The target, from a Pseudomonadota oxidoreductase of the Gfo/Idh/MocA family: MRIALAGAGAFGEKHLDGLKNIVGVTVTSLVGRRLDATQAIADKYGIDHATTELADTLARDDVDAVIL

The starting design, a 90-residue minibinder: SLESLVEGKKFSSADDAAKFLIEFLKFYEEKLKAAGLSPVEEDENGNYVEYMFLLVVKKGDGFEIVKAIEIKYPDDSALKKYLAELIKLQ

Here is the predicted structure of the unmutated complex.
């Protein structure tokens, strides 16, 4: 299952850390309020896409579900 | 409950889904603030952050809110449980 995570800050990283332990889950997109901070987190976790626009993430073909 | 108001909602486009989700999360954040709560973290006095987690699934060209979870602690165990259940259903 390929998922996107929409949610800001330190709580978002807490979710990313937890998601690493779930077999069959890949995070493909990250949505945040500030692009520079969102891109930094995406780079840290090897996530291919960072955006400030939730609609961009929802429209992606490599996203099966979004967690907000 | 707020969970029952949003679970099962469907959207025919990414733009429609995004608009609703953003407006709902802003509404929820304002309800938390009106109750003296922060949506992001526990305060110095130990008051909990209440969150609403939404799980939105892409089905064909549309989207559905399949689960809404209110979390009373900075604890994501409920989210992990629902993700594990969703993977089993795939």
């Amino acid at each position: 299952m390929r998922i996107a995570l929409a949610g800001a800050g330190a709580f978002g990283e807490k979710h990313l850390d937890g998601l690493k332990n779930i077999v069959g889950v890949t995070v493909t997109s990250l949505v945040g309020r500030r692009l520079d901070a969102t891109q930094a987190i995406a780079d840290k976790y090897g996530i291919d896409h960072a955006t400030t626009e939730l609609a961009d993430t929802l429209a992606r073909d490599d996203v099966d579900a979004v967690i907000l | 409950s707020l969970e029952s108001l949003v679970e099962g909602k469907k959207f025919s486009s990414a733009d429609d889904a995004a608009k609703f989700l953003i407006e709902f999360l802003k509404f929820y954040e304002e309800k938390l603030k009106a109750a003296g709560l922060s949506p992001v973290e526990e305060d110095e006095n130990g008051n909990y952050v209440e969150y609403m987690f939404l799980l939105v699934v892409k089905k064909g060209d549309g989207f559905e809110i399949v689960k809404a979870i209110e979390i009373k602690y900075p604890d994501d165990s409920a989210l992990k449980k629902y993700l594990a259940e969703l993977i089993k259903l795939q």

The site has three parts. In the middle, binder strand 4 pairs with the backbone of target Asp64, Val66 and Leu68. On one side, binder helix 2 covers a hydrophobic patch of target Leu54, Ala55, Leu58, Ala59 and Leu68. On the other, binder helix 3 lies across target Met1, Gly18, Ile22, Val25 and Ile67, while binder Tyr51 and Phe53 reach target Phe11.

All structures and effects on binding here are computed rather than measured. Mutations are always in the binder, and each variant is built on the running best and compared with it.

## Variant 1: Tyr51→Val + Pro74→Leu

Both positions lie in loops: Tyr51 rests on target Phe11, and Pro74 grazes target Lys14. Computed binding holds steady, and the starting design stays. Val51 and Leu74 both meet target Phe11, but helix 3 loses contacts with target Gly18, Ile22 and Ile67, so gains and losses may cancel.

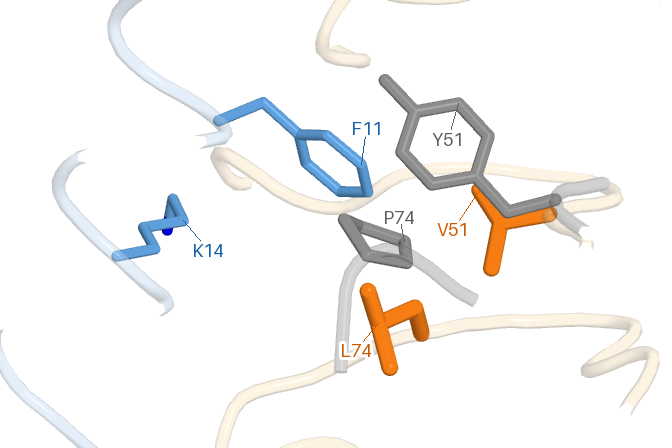
Tyr51→Val + Pro74→Leu near target Phe11 and Lys14, with old side chains gray, new ones orange and target residues blue. In every panel, a dashed line is a polar contact in that particular model; the text counts only contacts that most of the models share.

## Variant 2: Phe53→Asn + Gly62→Asp

Phe53, on strand 4, touches target Phe11 and His15; Gly62, on strand 5, has no stable partner. Predicted binding is about the same, and neither mutation is kept. Asn53 hydrogen-bonds to the backbone of target Leu68, perhaps making up for the lost ring.

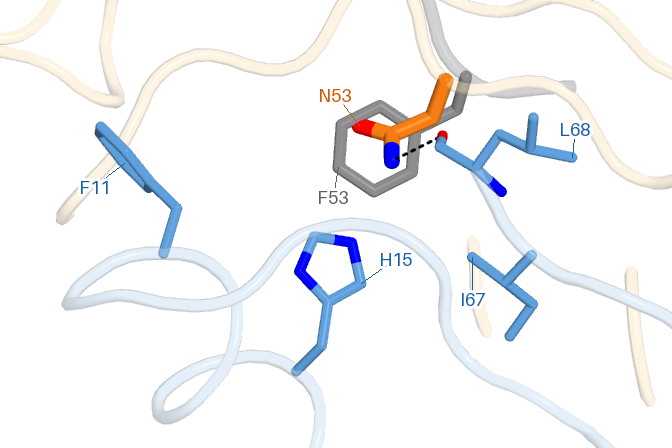
Phe53→Asn with target Phe11, His15, Ile67 and Leu68.

## Variant 3: Leu55→Val + Pro74→Val

Leu55, on strand 4, only brushes target Ala65, Val66 and Ile67, as Pro74 does target Lys14. The pair leaves computed binding level and is dropped. Val74 sits more firmly against target Lys14 and Val55 remains marginal, apparently too small a change to matter.

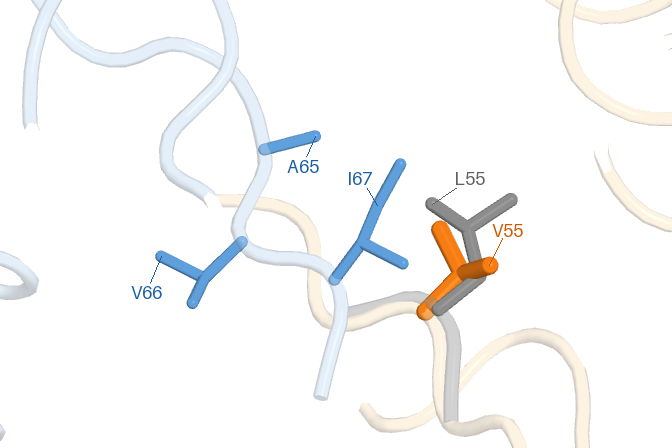
Leu55→Val beside target Ala65, Val66 and Ile67.

## Variant 4: Leu79→Phe

Leu79, in helix 3, leans on target Ile67. No real change in binding is predicted, so leucine stays. The ring lies against target Lys14, His15 and Gly18, while binder Lys80 and Leu83 lose contacts, which suggests packing is redistributed without being improved.

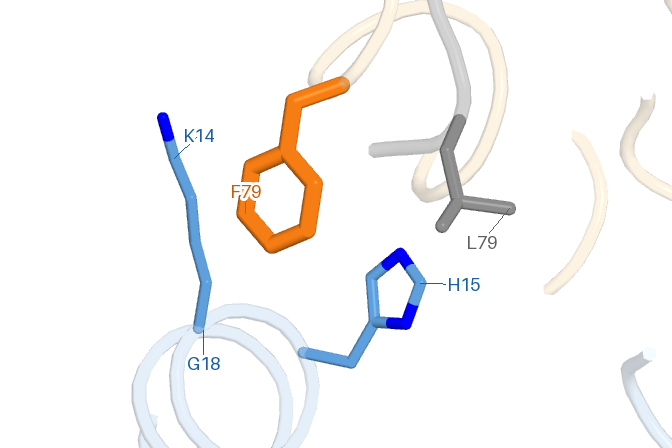
Leu79→Phe near target Lys14, His15 and Gly18, with the old binder laid onto the new pose.

## Variant 5: Phe53→Tyr

This adds a hydroxyl to the ring touching target Phe11 and His15. Computed binding hardly moves, and the variant is set aside. Tyr53 hydrogen-bonds to target His15 and reaches target Ile67 but leaves target Phe11, plausibly an even trade.

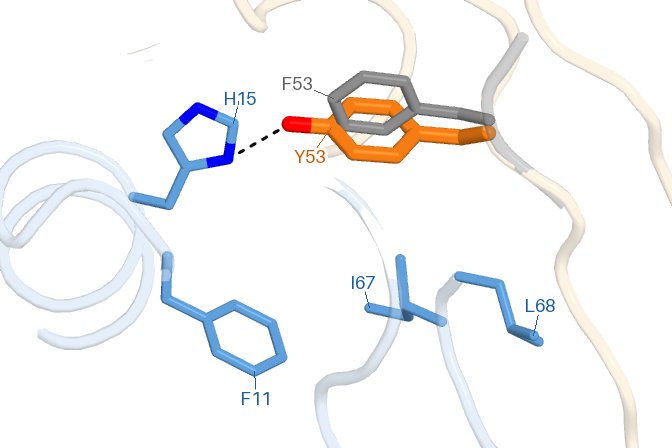
Phe53→Tyr with target Phe11, His15, Ile67 and Leu68.

## Variant 6: Ala14→Val + Leu83→Met

Ala14, in helix 2, contacts target Leu58 and Ala59; Leu83, in helix 3, contacts target Ile67. The predicted effect is neutral, so the running best stands. Val14 adds target Ala55, and Met83 switches to target Gly18, Leu19 and Ile22. Losses elsewhere, including binder Ala18's contact with target Leu54, may offset this.

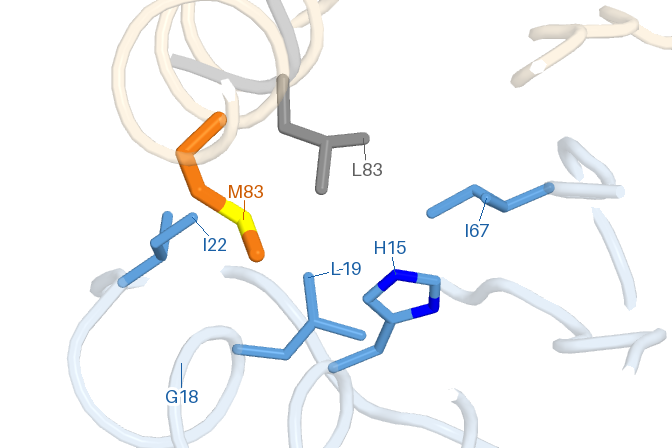
Leu83→Met among target His15, Gly18, Leu19, Ile22 and Ile67.

## Variant 7: Phe63→Gly

This removes the strand 5 ring that rests on target Leu58. Computed binding is essentially unchanged, and glycine is not adopted. The contact disappears and the binder shifts, with its Phe53 replacing its Leu54 as backbone partner of target Leu68. That rearrangement may absorb the loss.

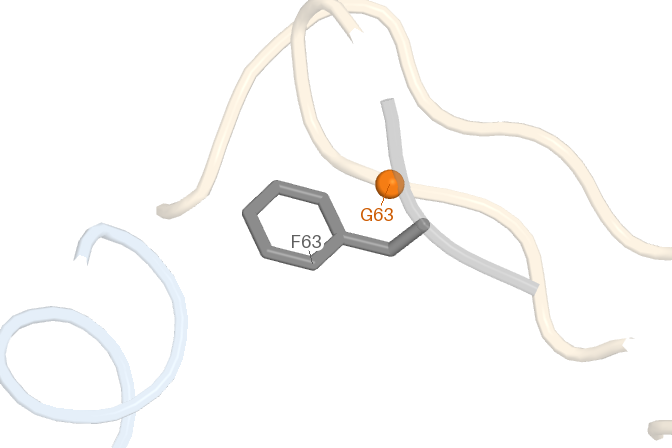
Phe63→Gly, with the old binder laid onto the new pose and no target residue near enough to draw.

## Variant 8: Lys80→Gln + Leu83→Tyr

In helix 3, Lys80 lies against target Gly18 and Ile22, and Leu83 against target Ile67. Computed binding goes up, and this becomes the running best. Tyr83 spans target His15, Gly18, Leu19 and Ile22 and hydrogen-bonds to the histidine's side chain and backbone. Gln80 has no lasting contact, while binder Asp76 gains a salt bridge to target Lys14. A ring with a polar tip seems well suited to this partly polar surface, although neither mutation is tested alone.

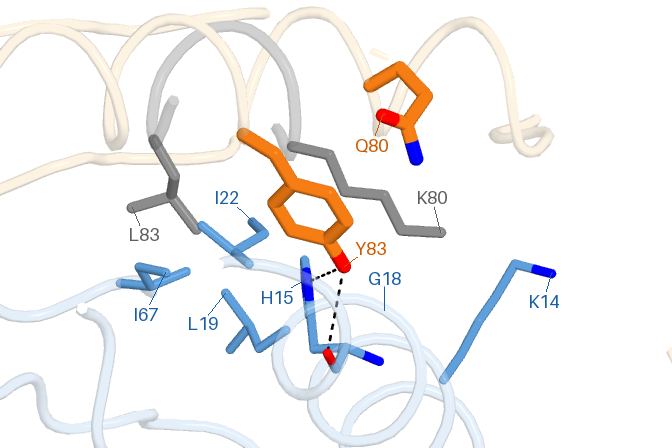
Lys80→Gln + Leu83→Tyr with target Lys14, His15, Gly18, Leu19, Ile22 and Ile67.

## Variant 9: Ala17→Phe

Ala17, in helix 2, is just within reach of target Leu58. Computed binding goes down sharply, so alanine stays. Phe17 does press on that leucine, but binder Ala14 loses target Ala59, and binder Ala18 loses target Leu54 and Ala55. The ring probably props the helix away from the patch.

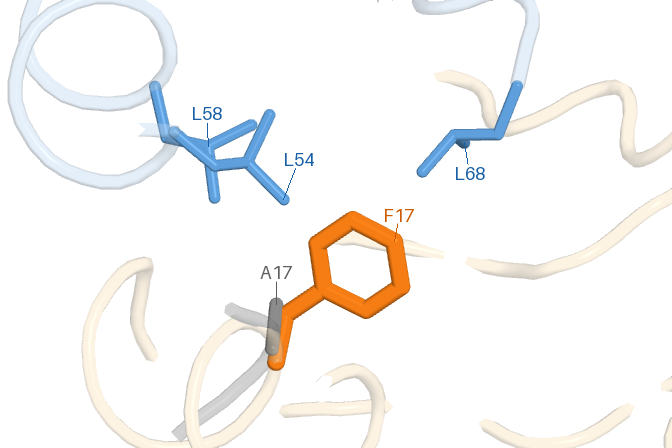
Ala17→Phe near target Leu54, Leu58 and Leu68.

## Variant 10: Ala14→Pro + Glu50→Ile + Lys88→Leu

Ala14 touches target Leu58 and Ala59; Glu50 (strand 3) and Lys88 (helix 3) have no consistent target partner. Predicted binding stays level, and none of the three is kept. Pro14 holds the same contacts and the other two find none, which fits the flat result.

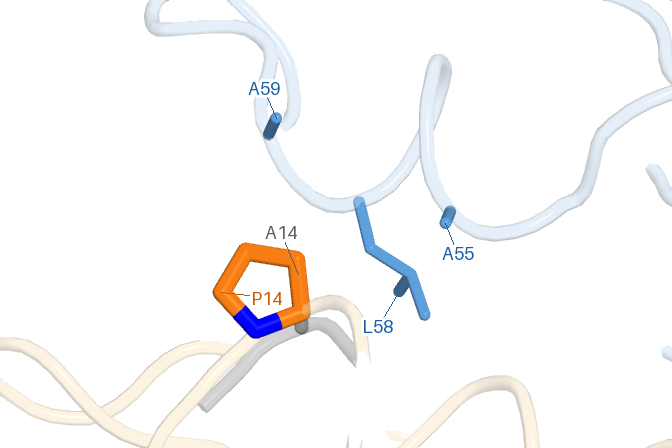
Ala14→Pro beside target Ala55, Leu58 and Ala59.

## Variant 11: Ala14→Pro + Glu44→Lys + Ile87→Leu

Ala14 again starts on target Leu58 and Ala59. Glu44 is a loop residue outside the interface, and Ile87, in helix 3, touches target Ile22. The trio is predicted to improve binding and is carried forward. Pro14 and Leu87 keep the old partners, Lys44 has none, and binder Leu79 gains target His15. These contacts do not clearly explain the gain, and proline brings none in variant 10.

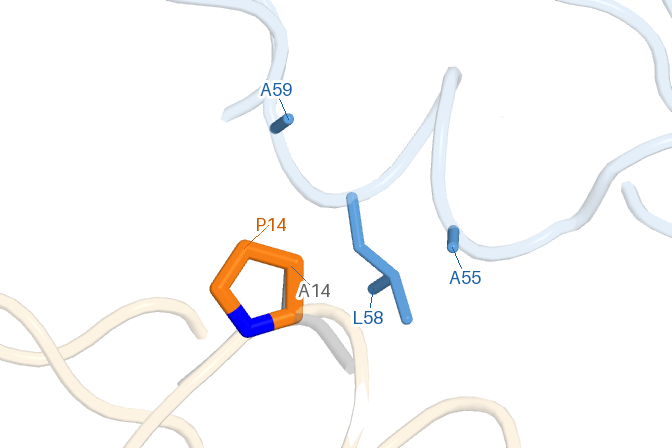
Ala14→Pro with target Ala55, Leu58 and Ala59.

## Variant 12: Pro14→Ala + Tyr51→Trp

Pro14 sits on target Leu58 and Ala59. Tyr51 by now touches target Phe11, His15 and Leu68, hydrogen-bonding to the histidine and to the leucine's backbone. Computed binding goes down, and the pair is discarded. Ala14 keeps proline's partners, but Trp51 only skims target Leu68. Losing tyrosine's network with little in return may be the cause, though the reversion could contribute.

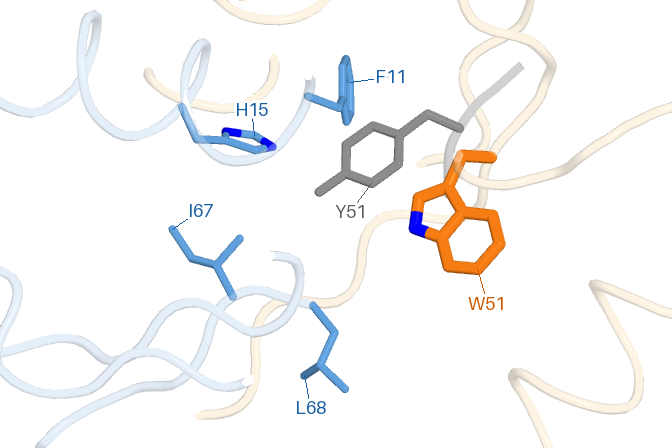
Tyr51→Trp near target Phe11, His15, Ile67 and Leu68.

## Variant 13: Leu86→Ile

Leu86, in helix 3, contacts target Ile3, Val25 and Ile67. The swap makes little difference to predicted binding and is not retained. Ile86 reaches only target Ile67, suggesting the other two contacts are dispensable.

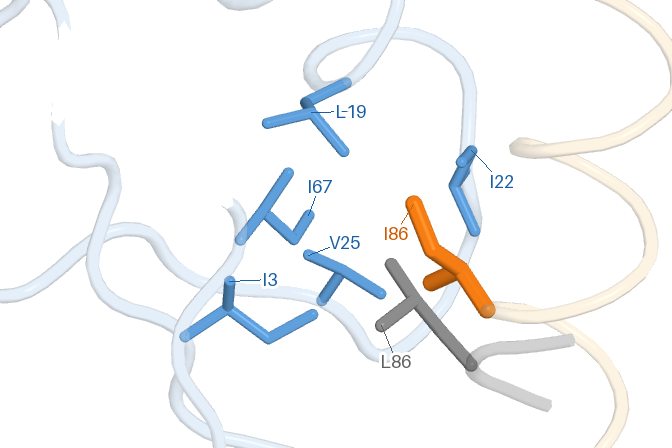
Leu86→Ile among target Ile3, Leu19, Ile22, Val25 and Ile67.

## Variant 14: Pro14→Leu + Leu89→Met

Pro14 meets target Leu58 and Ala59, and Leu89, in helix 3, meets target Met1. Together the mutations are predicted to impair binding severely, and both are dropped. Met89 keeps its partner. Leu14 adds target Ala55, but binder Ala18 loses target Leu54, and binder Tyr51 loses its bond to target Leu68. Excess bulk under helix 2 is a plausible cause, though position 14 is not isolated.

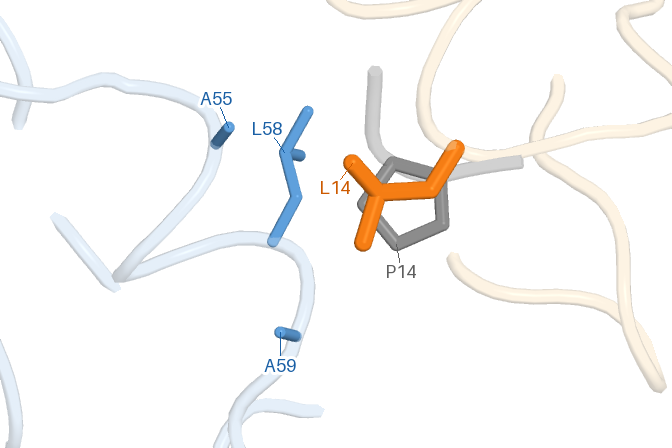
Pro14→Leu beside target Ala55, Leu58 and Ala59.

## Variant 15: Leu21→Lys + Phe63→Leu

Leu21, in helix 2, fits against target Leu54 and Leu68, and Phe63 against target Leu58. Computed binding goes down a long way, leaving the running best in place. Leu63 holds its contact, but Lys21 retains only target Leu68, and three other helix 2 residues lose contacts. Since even glycine is tolerated at 63 in variant 7, a charge among leucines is the likelier problem.

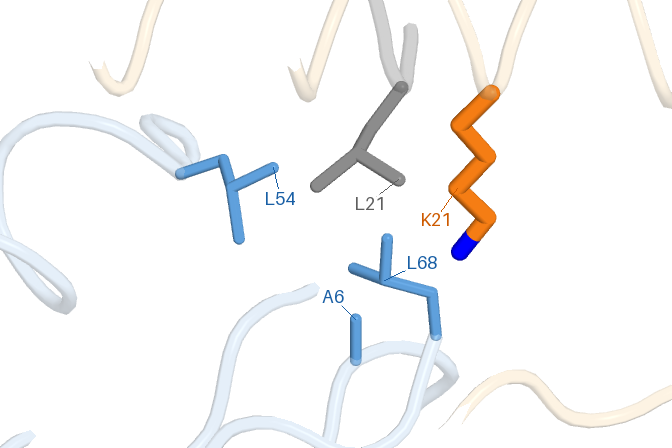
Leu21→Lys near target Ala6, Leu54 and Leu68.

## Variant 16: Tyr51→Arg

This replaces the loop tyrosine that touches target Phe11 and hydrogen-bonds to target His15 and Leu68. Computed binding goes up, and Arg51 joins the running best. The arginine has no persistent target contact. Instead, binder Glu50 settles against target Phe11 and His15 and hydrogen-bonds to the histidine. The benefit seems indirect: a carboxylate takes over from tyrosine, which does not happen with Trp51.

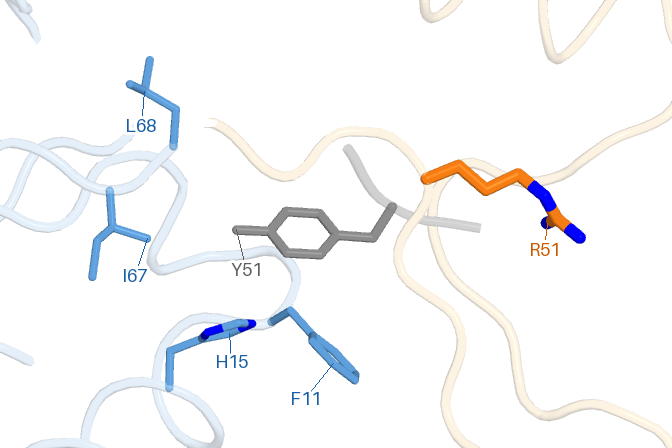
Tyr51→Arg with target Phe11, His15, Ile67 and Leu68.

## Variant 17: Leu21→Arg + Phe63→Tyr

Leu21 covers target Leu54 and Leu68, while Phe63 covers target Leu58. This pair is predicted to impair binding greatly and is rejected. Arg21 still reaches both leucines, and Tyr63 adds a hydrogen bond to the backbone of target Leu58. However, the binder shifts, and its Ala18, Ile22 and Leu25 each lose a contact. Charge in the hydrophobic patch is again the suspect, though position 63 also changes.

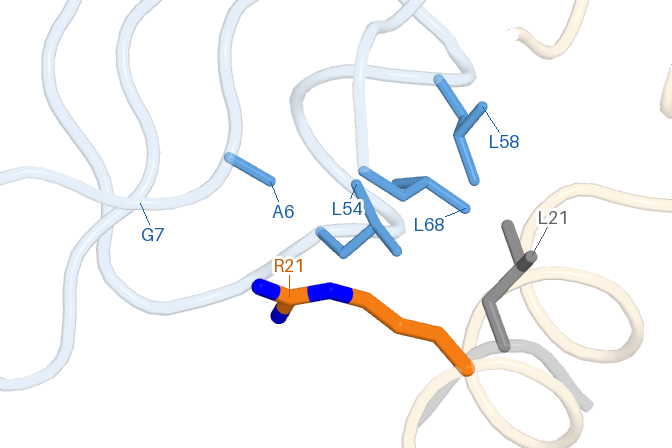
Leu21→Arg near target Ala6, Gly7, Leu54, Leu58 and Leu68.

## Variant 18: Glu42→Ile + Phe53→Gln

Glu42, on strand 2, has no regular target contact, and Phe53 now rests only on target Ile67. Binding is predicted to improve, and both mutations are kept. Gln53 holds the same partner, Ile42 stays out of contact, and binder Lys58 regains a hydrogen bond to the backbone of target Arg60. Isoleucine's preference for strands might steady the binder's sheet, but the contacts cannot assign the credit.

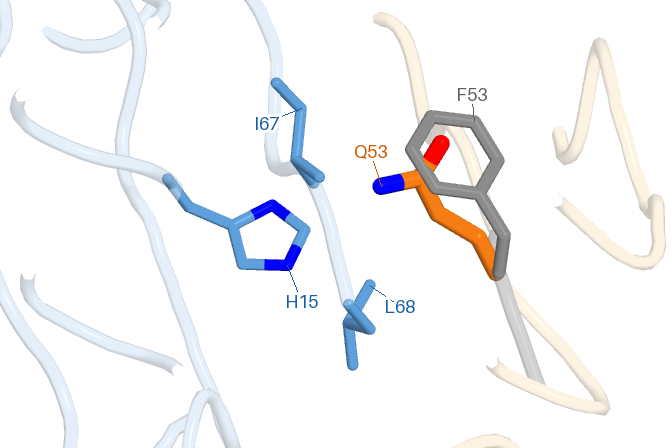
Phe53→Gln with target His15, Ile67 and Leu68.

## Variant 19: Leu55→Phe

Leu55 still makes only glancing contact with target Ala65, Val66 and Ile67. Computed binding remains much the same, so leucine stays. Phe55 lies more fully on target Ala65 and Ile67, yet as in variant 3, size here seems to matter little.

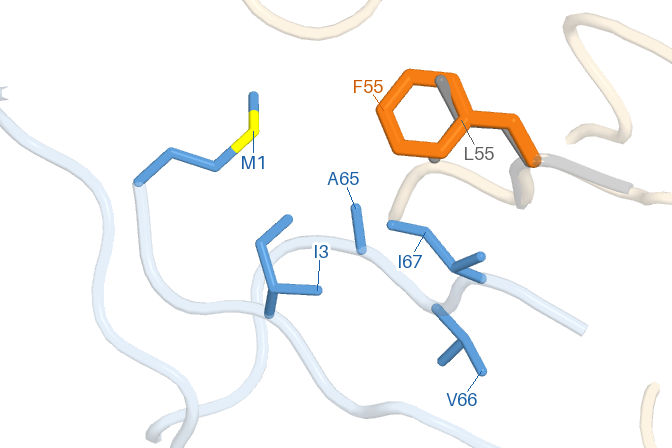
Leu55→Phe among target Met1, Ile3, Ala65, Val66 and Ile67.

## The overall best

Variant 18 is the overall best, with predicted binding far above that of the start. It carries Ala14→Pro + Glu42→Ile + Glu44→Lys + Tyr51→Arg + Phe53→Gln + Lys80→Gln + Leu83→Tyr + Ile87→Leu.

Its sequence: SLESLVEGKKFSSPDDAAKFLIEFLKFYEEKLKAAGLSPVEIDKNGNYVERMQLLVVKKGDGFEIVKAIEIKYPDDSALQKYYAELLKLQ

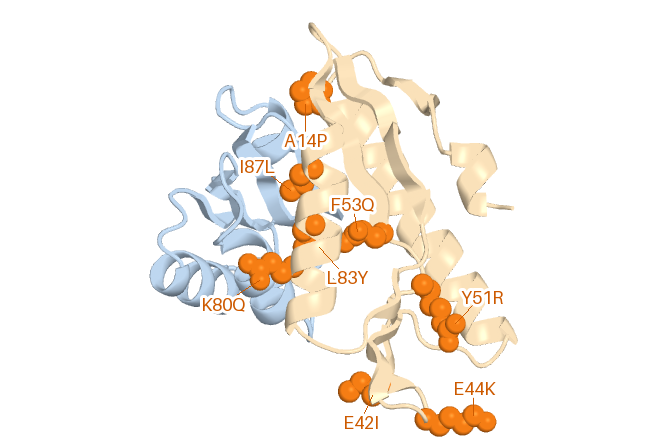
The final complex, with the target pale blue, the binder pale orange and side chains that differ from the start as orange spheres.

## What this target wants

The predictions favor a central strand, with binder Leu54, Val56 and Lys58 pairing to the backbone of target Leu68, Val66 and Asp64. The neighboring side chains are forgiving: 53 can be polar, and 55 accepts hydrophobes of several sizes.

Over target Leu54, Leu58 and Leu68, they favor a close-fitting helix with compact residues at binder positions 14, 17 and 18 and aliphatic ones at 21, 22 and 25. Around target His15, they favor side chains that both pack and hydrogen-bond, such as binder Tyr83 and Glu50, with binder Asp76 pairing with target Lys14.

Tryptophan at 51 is a doubtful choice. The changes most worth avoiding are bulk at 14 or 17 and a positive charge at 21, since every large loss in predicted binding includes one of them.